Reviewing a minibinder against Asp-hemolysin

The target is Asp-hemolysin, from Aspergillaceae.

Target sequence: MSSKKWVSICLLNTMSSTLSIRNASLSWGKWHEDGDQDNEISNSEVDNKTARSNESVKINSCGREGSPSGTMGGFEIYDGETKIGKIHWDCPWGGDNEFVVDERDEGYMVDVGSWSSQDAIGTVQVAVDKLD

Starting binder sequence: QKRSERQRRRLRRSIKRLFRLLKNMYARAATDPDLREALEFFIAVRMRRWAELLPDDDRDLRELFRRLKAYFKENFPDDFAELA

The predicted pose of the binder on its target:
């Protein structure tokens, strides 16, 4: 069965260095493999995801089956030891969605695509670049 | 005025870099739909921002941008966002 409360984040790394993830956590819901809500993965598995230069990586979360819940959580994105920013969302069972990128480093640009304020957040395109 | 000239040089380098990246990445995007969609988004957003930053009096930079826009429209005709 699938949850109707979900978010999929497509991180595109346009930097020359590797984009990495730290401090993945959820207050509600679960992480899962791309295209497979039944295949749950851990915070640590999300933290191990990377995007090499000019590659993308998908980060997926949804609500849990059998409970009126959504997904709420986030992760931080890094260039080596430099924190680029923090991505976090709330896709609640009831009410409006929220998707935010904050705690940004001025040396980087983070472009955020459209997302839905109702139902599932949907797939959010996020492009990361290092400013010269 | 010196700040404006530094901004122009930065913009020129960024456009040239994106043009080169597009040429190098397009083949990979043909076999990876997620990458293609991400690239289309990135290109459209950057072109819109750069169009707002283009100086009216820099013919070479405007021509470089026009070439990038034409390349994107040719290769992404159904997804091309209109650029100012």
């Amino acid at each position: 069965m699938s949850s109707k409360k979900w978010v999929s984040i497509c991180l595109l790394n346009t930097m020359s260095s590797t984009l990495s993830i730290r401090n993945a956590s959820l207050s509600w819901g679960k992480w899962h493999e791309d295209g497979d809500q039944d295949n749950e993965i851990s915070n640590s598995e999300v933290d191990n995801k990377t995007a090499r230069s000019n590659e993308s990586v998908k980060i997926n979360s949804c609500g849990r089956e059998g409970s009126p819940s959504g997904t709420m959580g986030g992760f931080e994105i890094y260039d080596g030891e430099t924190k680029i920013g923090k991505i976090h969302w709330d896709c609640p069972w009831g009410g409006d969605n929220e998707f935010v990128v904050d705690e940004r480093d001025e040396g980087y640009m983070v472009d955020v695509g459209s997302w839905s304020s109702q139902d599932a957040i949907g797939t959010v395109q996020v492009a990361v670049d290092k400013l010269d | 005025q010196k700040r404006s000239e530094r901004q122009r040089r930065r913009l020129r380098r960024s456009i040239k870099r994106l043009f080169r990246l597009l040429k190098n990445m397009y083949a990979r995007a043909a076999t990876d739909p997620d990458l293609r969609e991400a690239l289309e988004f990135f290109i459209a957003v950057r072109m819109r921002r750069w169009a707002e930053l283009l100086p009216d009096d820099d013919r070479d930079l405007r021509e470089l941008f026009r070439r990038l826009k034409a390349y994107f429209k040719e290769n992404f005709p159904d997804d091309f966002a209109e650029l100012a």

Every structure and every verdict on binding here comes from computation rather than experiment.

The first step, K2T/M25T, ranks better than the starting design and becomes the parent, the best design so far, on which further changes are made. In the binder's first helix, Thr25 rests against the target's Asn54 as methionine did, and a short polar side chain may suit that amide better. Position 2 has no lasting contact before or after, but the two changes are not tested apart.

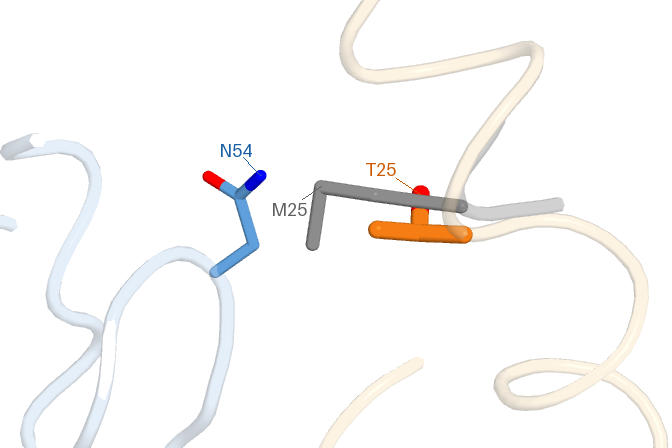
M25T beside the target's Asn54, with the old side chain in gray, the new one in orange and the target in blue. Throughout, dashed lines are the polar contacts of just the one model drawn; the description keeps to bonds found in a majority of the models.

Y26L/F42Y comes out ahead in the prediction, and both changes are kept. In the binder's second helix, Tyr42 covers the target's Leu12, Thr14 and Ala127 just as phenylalanine did, and its hydroxyl adds a hydrogen bond to the target's Asp129. The binder's Arg17 also gains a salt bridge to the target's Asp132. These polar contacts plausibly help, although Leu26, off the interface in the first helix, could contribute indirectly.

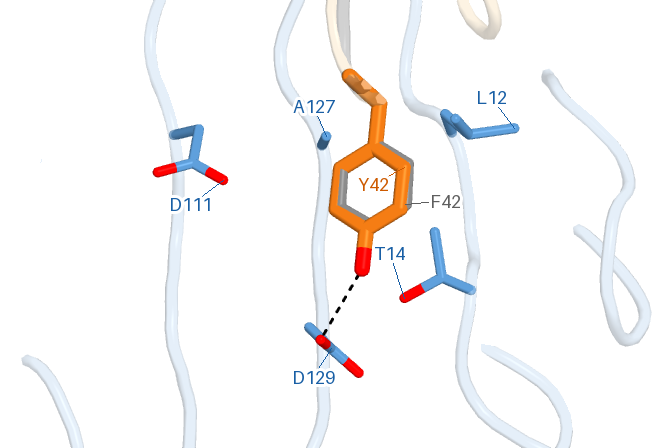
F42Y among the target's Leu12, Thr14, Asp111, Ala127 and Asp129.

Y42F/V45I is a far poorer predicted binder and is dropped. Removing the hydroxyl undoes the bond to the target's Asp129, and the bridge from binder Arg17 to target Asp132 goes too. One turn along the helix, binder Ile45 only grazes the target's Asp111, as valine did. The fall is larger than the previous gain, so the bulkier isoleucine may carry a cost that the contacts do not show.

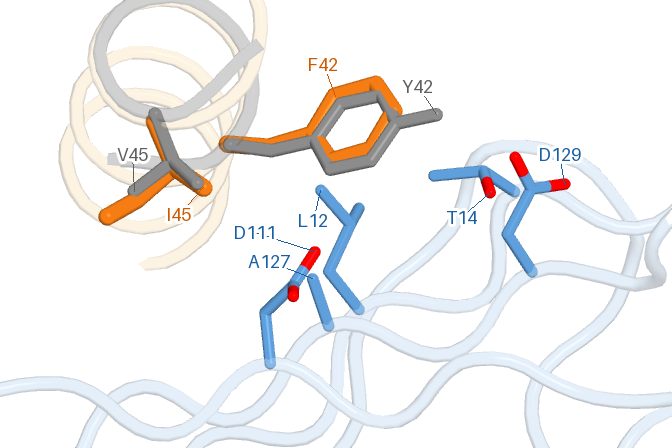
Y42F/V45I with the target's Leu12, Thr14, Asp111, Ala127 and Asp129.

With A27P, the ranking is about level and the parent stays. Neither residue at this first-helix position engages the target. Proline usually strains a helix, but no clear penalty appears here.

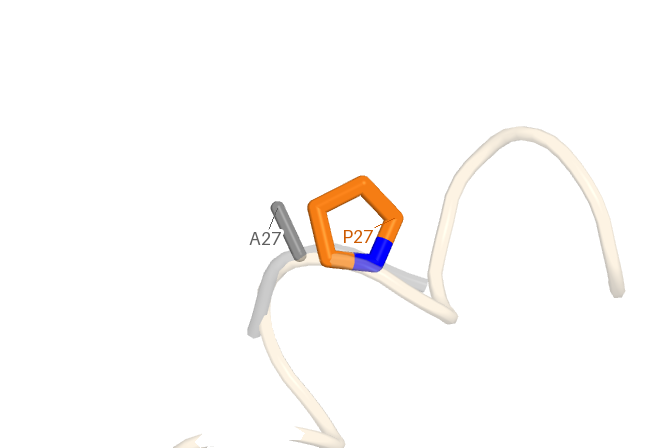
A27P, with no target residue near enough to draw.

The next step, T25S/Y42Q, ranks far worse and is discarded. The variant cannot be placed reliably on the target, so its contacts are unknown. Glutamine can form hydrogen bonds but lacks the ring that lay across the target's Leu12, Thr14 and Ala127, while serine removes a methyl group beside the target's Asn54. Losing the ring seems the likelier cause, though either could matter.

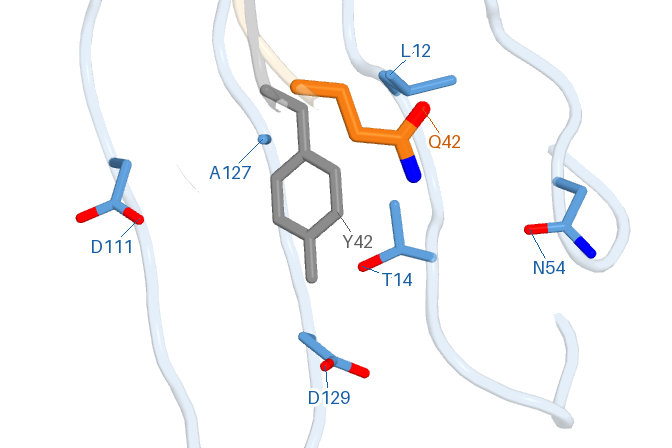
Y42Q with the target's Leu12, Thr14, Asn54, Asp111, Ala127 and Asp129.

L35V/Y42K falls far behind in the prediction, again with no dependable bound arrangement, and is not kept. Valine shortens a second-helix side chain that leaned on the target's Glu55. Lysine at binder position 42 could in principle pair with the target's Asp129, but a flexible, charged chain is probably a poor substitute for a ring over a largely nonpolar patch. The two effects cannot be separated.

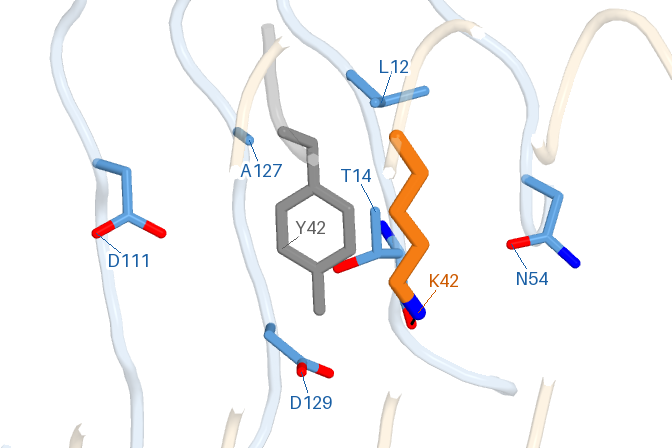
Y42K with the target's Leu12, Thr14, Asn54, Asp111, Ala127 and Asp129.

L18A/L21V/L83S gives a better predicted binder and is the new parent. In the binder's first helix, Leu21 lay against the target's Asn54, whereas Val21 meets the target's Thr14. The binder's Leu39 loses its contact with the target's Leu12. Binder positions 18 and 83, in the first and fourth helices, stay clear of the target. The smaller valine may let the helix settle more comfortably, but the credit belongs to the three changes together.

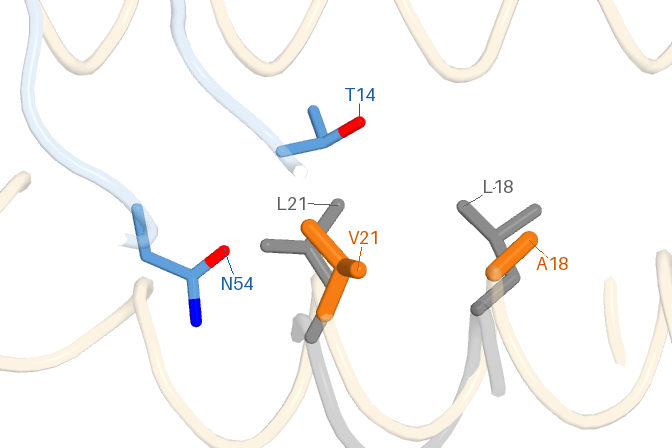
L18A/L21V with the target's Thr14 and Asn54.

Y42L/R46K ranks far worse, so the parent stands. In that parent, Tyr42 still covers its patch, though now without the hydrogen bond, and Arg46, a turn further along, lies on the target's Met109 and forms salt bridges with its Asp111 and Asp129. No trustworthy complex emerges for the variant. Leucine keeps the nonpolar character and lysine the charge, which suggests that shape matters too: the flat ring, the broad guanidinium group, or both.

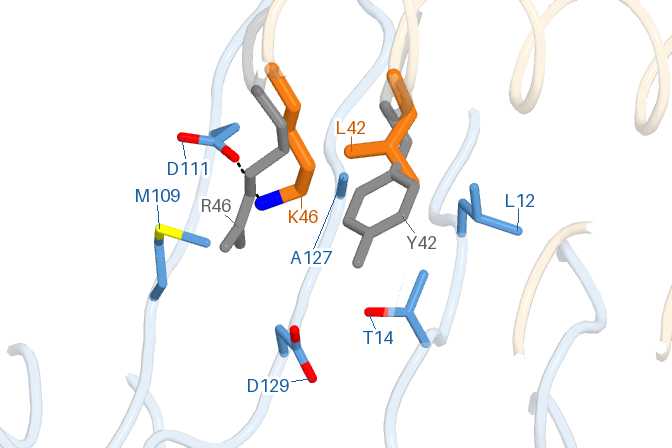
Y42L/R46K with the target's Leu12, Thr14, Met109, Asp111, Ala127 and Asp129.

R13A/R46Y comes out far behind in the prediction and is set aside. Binder Tyr46 touches the target's Asp129 but cannot replace arginine's salt bridges. In the first helix, binder Arg13 had paired with the target's Asp132, which alanine only brushes. The binder's Leu35 also leaves the target's Glu55, and new contacts from binder Arg17 to target Asp129 and the Lys130 backbone do not compensate. Removing positive charges that face acidic residues is a reasonable explanation.

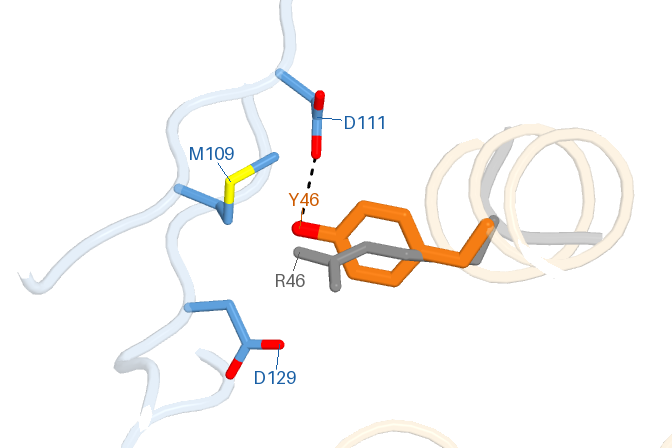
R46Y with the target's Met109, Asp111 and Asp129.

The single change R17H ranks better and is carried forward. In the binder's first helix, Arg17 made a hydrogen bond to the backbone of the target's Thr14 and a salt bridge with its Asp129. His17 keeps the backbone bond and meets that aspartate through a hydrogen bond instead. The compact ring may link the same partners with less flexibility to give up, and charge may be dispensable because binder Arg46 already pairs with the aspartate.

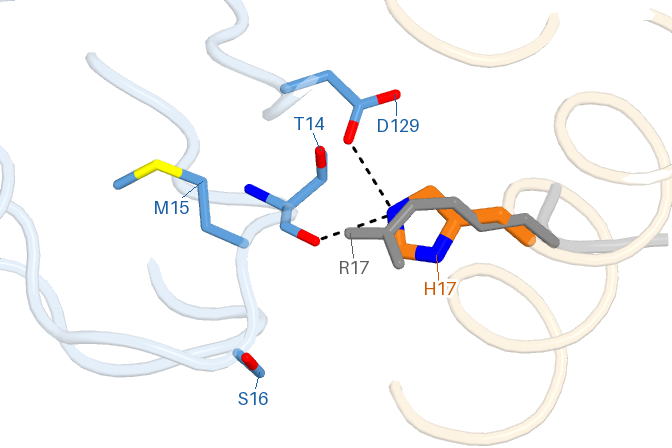
R17H with the target's Thr14, Met15, Ser16 and Asp129.

I43S makes a poorer predicted binder and is not adopted. Neither residue at this second-helix position holds a contact with the target, and the one difference at the interface is that binder Leu39 returns to target Leu12. The contacts do not explain the loss. Isoleucine may support the binder's own packing in a way that a small polar serine cannot.

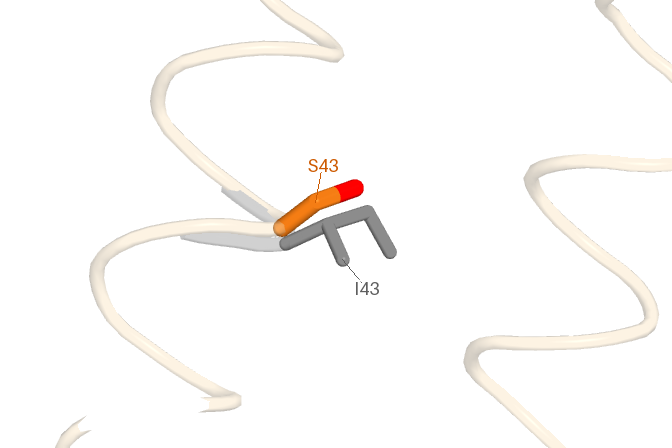
I43S, with no target residue within drawing range.

R3L/D78G leaves the ranking essentially unchanged, and the parent is retained. The changes remove a charge each from the binder's first and fourth helices, at positions that have no steady partner on the target in either design.

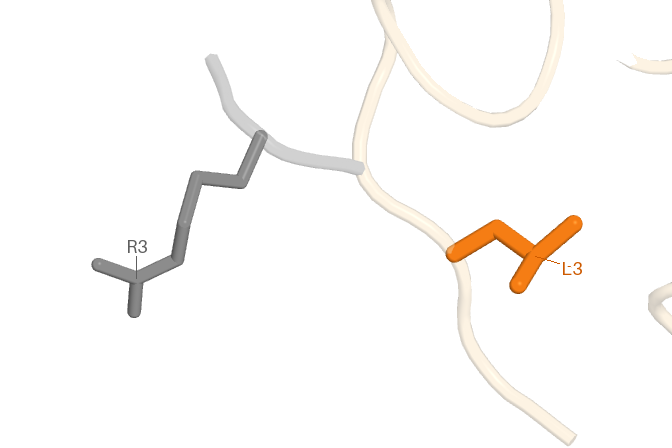
R3L, with the old binder laid onto the new pose and no target residue close enough to show.

H17R/A27P ranks worse, and neither change is kept. The restored binder Arg17 forms salt bridges with the target's Asp129 and Asp132 but misses the backbone of its Thr14. Binder Tyr42 regains its bond to target Asp129, while binder Arg28 loses its salt bridge to target Glu55. Since A27P was neutral on an earlier parent, the result fits a preference for histidine at 17, although a proline next to Arg28 may play a part.

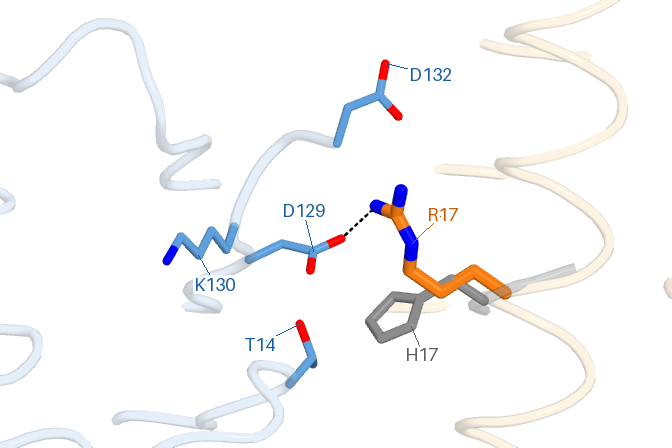
H17R with the target's Thr14, Asp129, Lys130 and Asp132.

For R12K/F80Y the prediction is roughly a tie, and the parent remains. Both are conservative changes, in the binder's first and fourth helices, and neither the old nor the new side chains settle against the target.

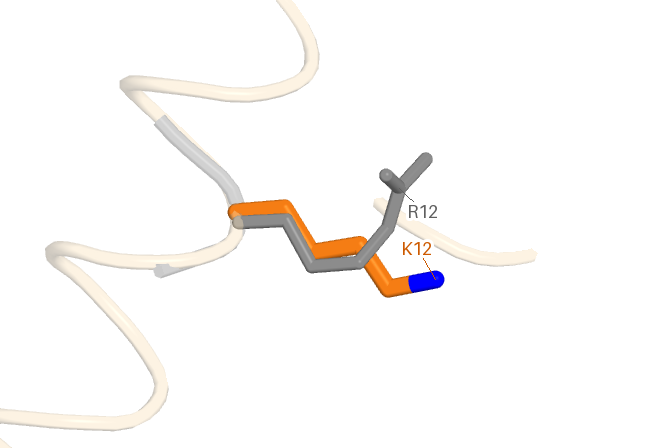
R12K, with no target residue near enough to appear.

Q1N/I43S/F80Y comes out behind in the prediction and is dropped. None of these binder positions, including the one at the amino terminus, engages the target before or after. As with I43S alone, binder Leu39 picks up target Leu12. Because F80Y was tolerated in the previous step and I43S lost ground by itself, the serine is the likely cause.

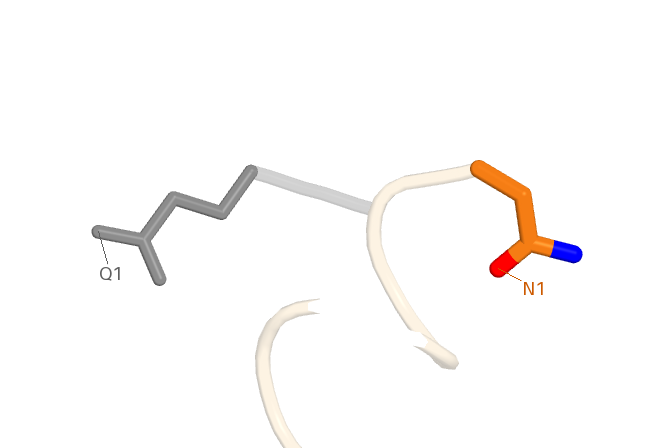
Q1N, with the old binder laid onto the new pose and no target residue in drawing range.

V21I is a poorer predicted binder, so valine stays. Binder Ile21 sits on the target's Thr14 as valine did, and binder Tyr42 recovers its hydrogen bond to target Asp129, which is evidently not enough to improve the ranking. The added carbon may crowd the site, a reading consistent with the earlier gain when leucine gave way to valine.

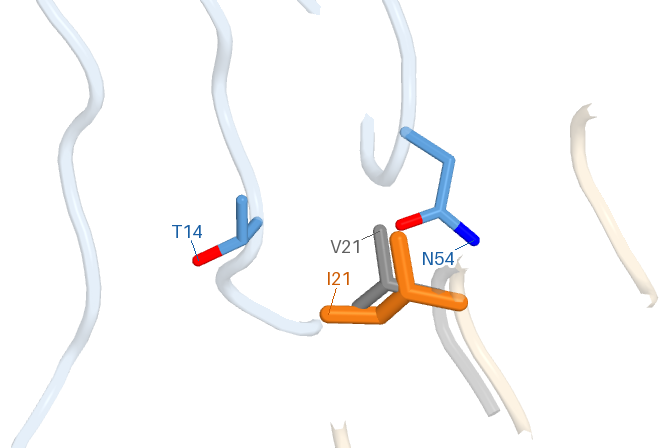
V21I with the target's Thr14 and Asn54.

S4T/D78G ranks on a par with the parent and is not taken up. These positions in the binder's first and fourth helices make no lasting target contact with either set of residues, which fits the lack of effect.

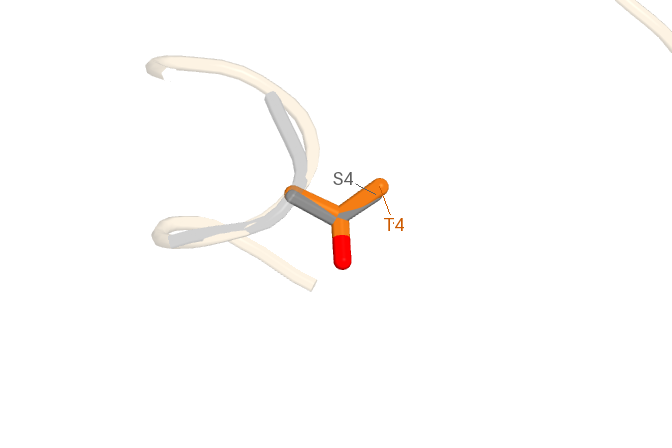
S4T, with no target residue close enough to draw.

R13L/F41K/R49Q ranks far worse and is rejected. In the parent's second helix, Phe41 spreads across the target's Asp111, Val112, Gly113, Gln125 and Ala127, whereas binder Arg13 and Arg49 only skim the target's Asp132 and Met109, respectively. The variant finds no convincing position on the target. Trading the broad ring for lysine is the most plausible cause, but the lost arginines may share the blame.

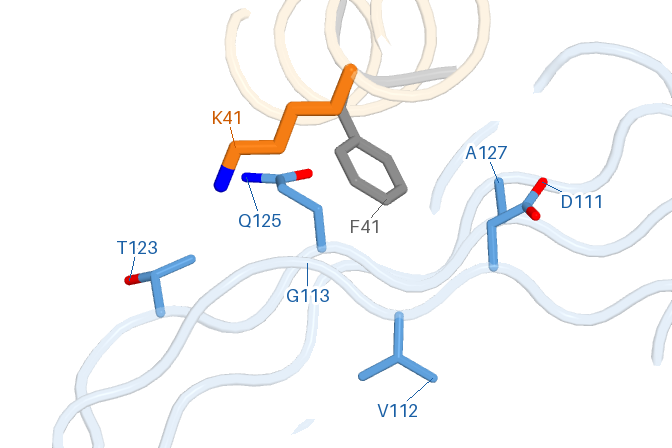
F41K, with the variant laid onto the earlier design's pose, among the target's Asp111, Val112, Gly113, Thr123, Gln125 and Ala127.

N24S/L35Q lands far behind in the prediction, leaving the parent in place. In the binder's first helix, Ser24 forms a hydrogen bond to the target's Asn54, which the original asparagine hardly reached. Binder Gln35 trades leucine's packing against target Glu55 for hydrogen bonds to the target's Ser56 and to the backbone of its Asn54 and Ser56. Binder Val21 and Arg28 gain packing on target Asn54 and Glu55, respectively, but Arg28 loses its bond to that asparagine's backbone. The new hydrogen bonds may not repay the cost of shedding water and displacing an existing bond, and neither change is tested alone.

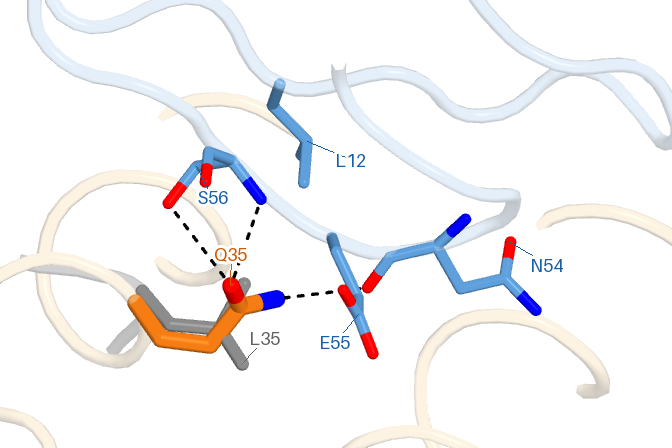
L35Q with the target's Leu12, Asn54, Glu55 and Ser56.

The best design overall is the parent produced by the R17H step. It carries K2T/R17H/L18A/L21V/M25T/Y26L/F42Y/L83S, ranks far better than the start, and has a confidently predicted interface.

Final binder sequence: QTRSERQRRRLRRSIKHAFRVLKNTLARAATDPDLREALEFYIAVRMRRWAELLPDDDRDLRELFRRLKAYFKENFPDDFAESA

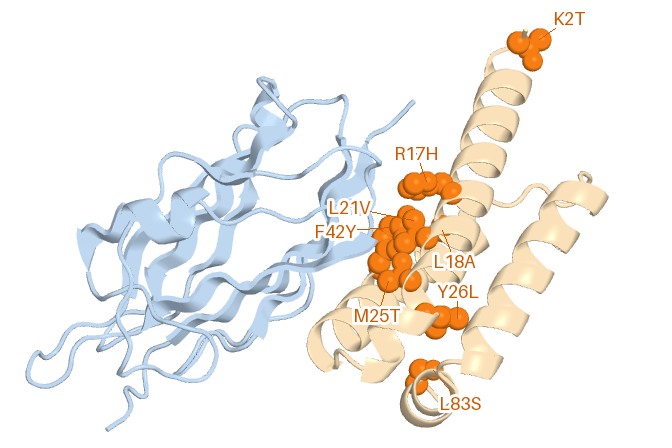
The whole final complex, with the target in pale blue, the binder in pale orange and the side chains that differ from the start as orange spheres.

The predictions favor a binder whose second helix lays aromatic rings on the target's strands: Phe41 over the target's Asp111 to Gly113, Gln125 and Ala127, and Tyr42 over its Leu12, Thr14 and Ala127. Tyrosine appears preferable at 42, although its hydrogen bond comes and goes and is absent from the final model. Beside the rings, binder Arg46 spans the target's Asp111 and Asp129, and further back binder Leu35 supplies nonpolar packing against target Glu55. Every step that replaces Leu35, Phe41, Tyr42 or Arg46 ranks far worse, though always in company with other changes. The binder's Ala38 on target Leu12, Val45 on target Asp111 and Asp34 paired with target Lys58 complete this face. None of those three is tested alone, and the binder's Asp34 remains near the like-charged Asp34 of the target.

On the binder's first helix, the predictions favor compact side chains: histidine at 17 to link the target's Thr14 backbone with its Asp129, and valine over isoleucine at 21. Both preferences rest on single changes. Binder Arg28 is never varied, but it holds the target's Asn54 and Glu55, and the steps that break its bonds there rank worse. Changes near the binder's ends appear to matter little. The predictions argue against nonaromatic residues at binder positions 41 and 42, giving up arginine at 46, and placing a polar residue at 35 for the sake of more hydrogen bonds. They also disfavor serine in place of the binder's Ile43, even though that residue makes no steady contact with the target.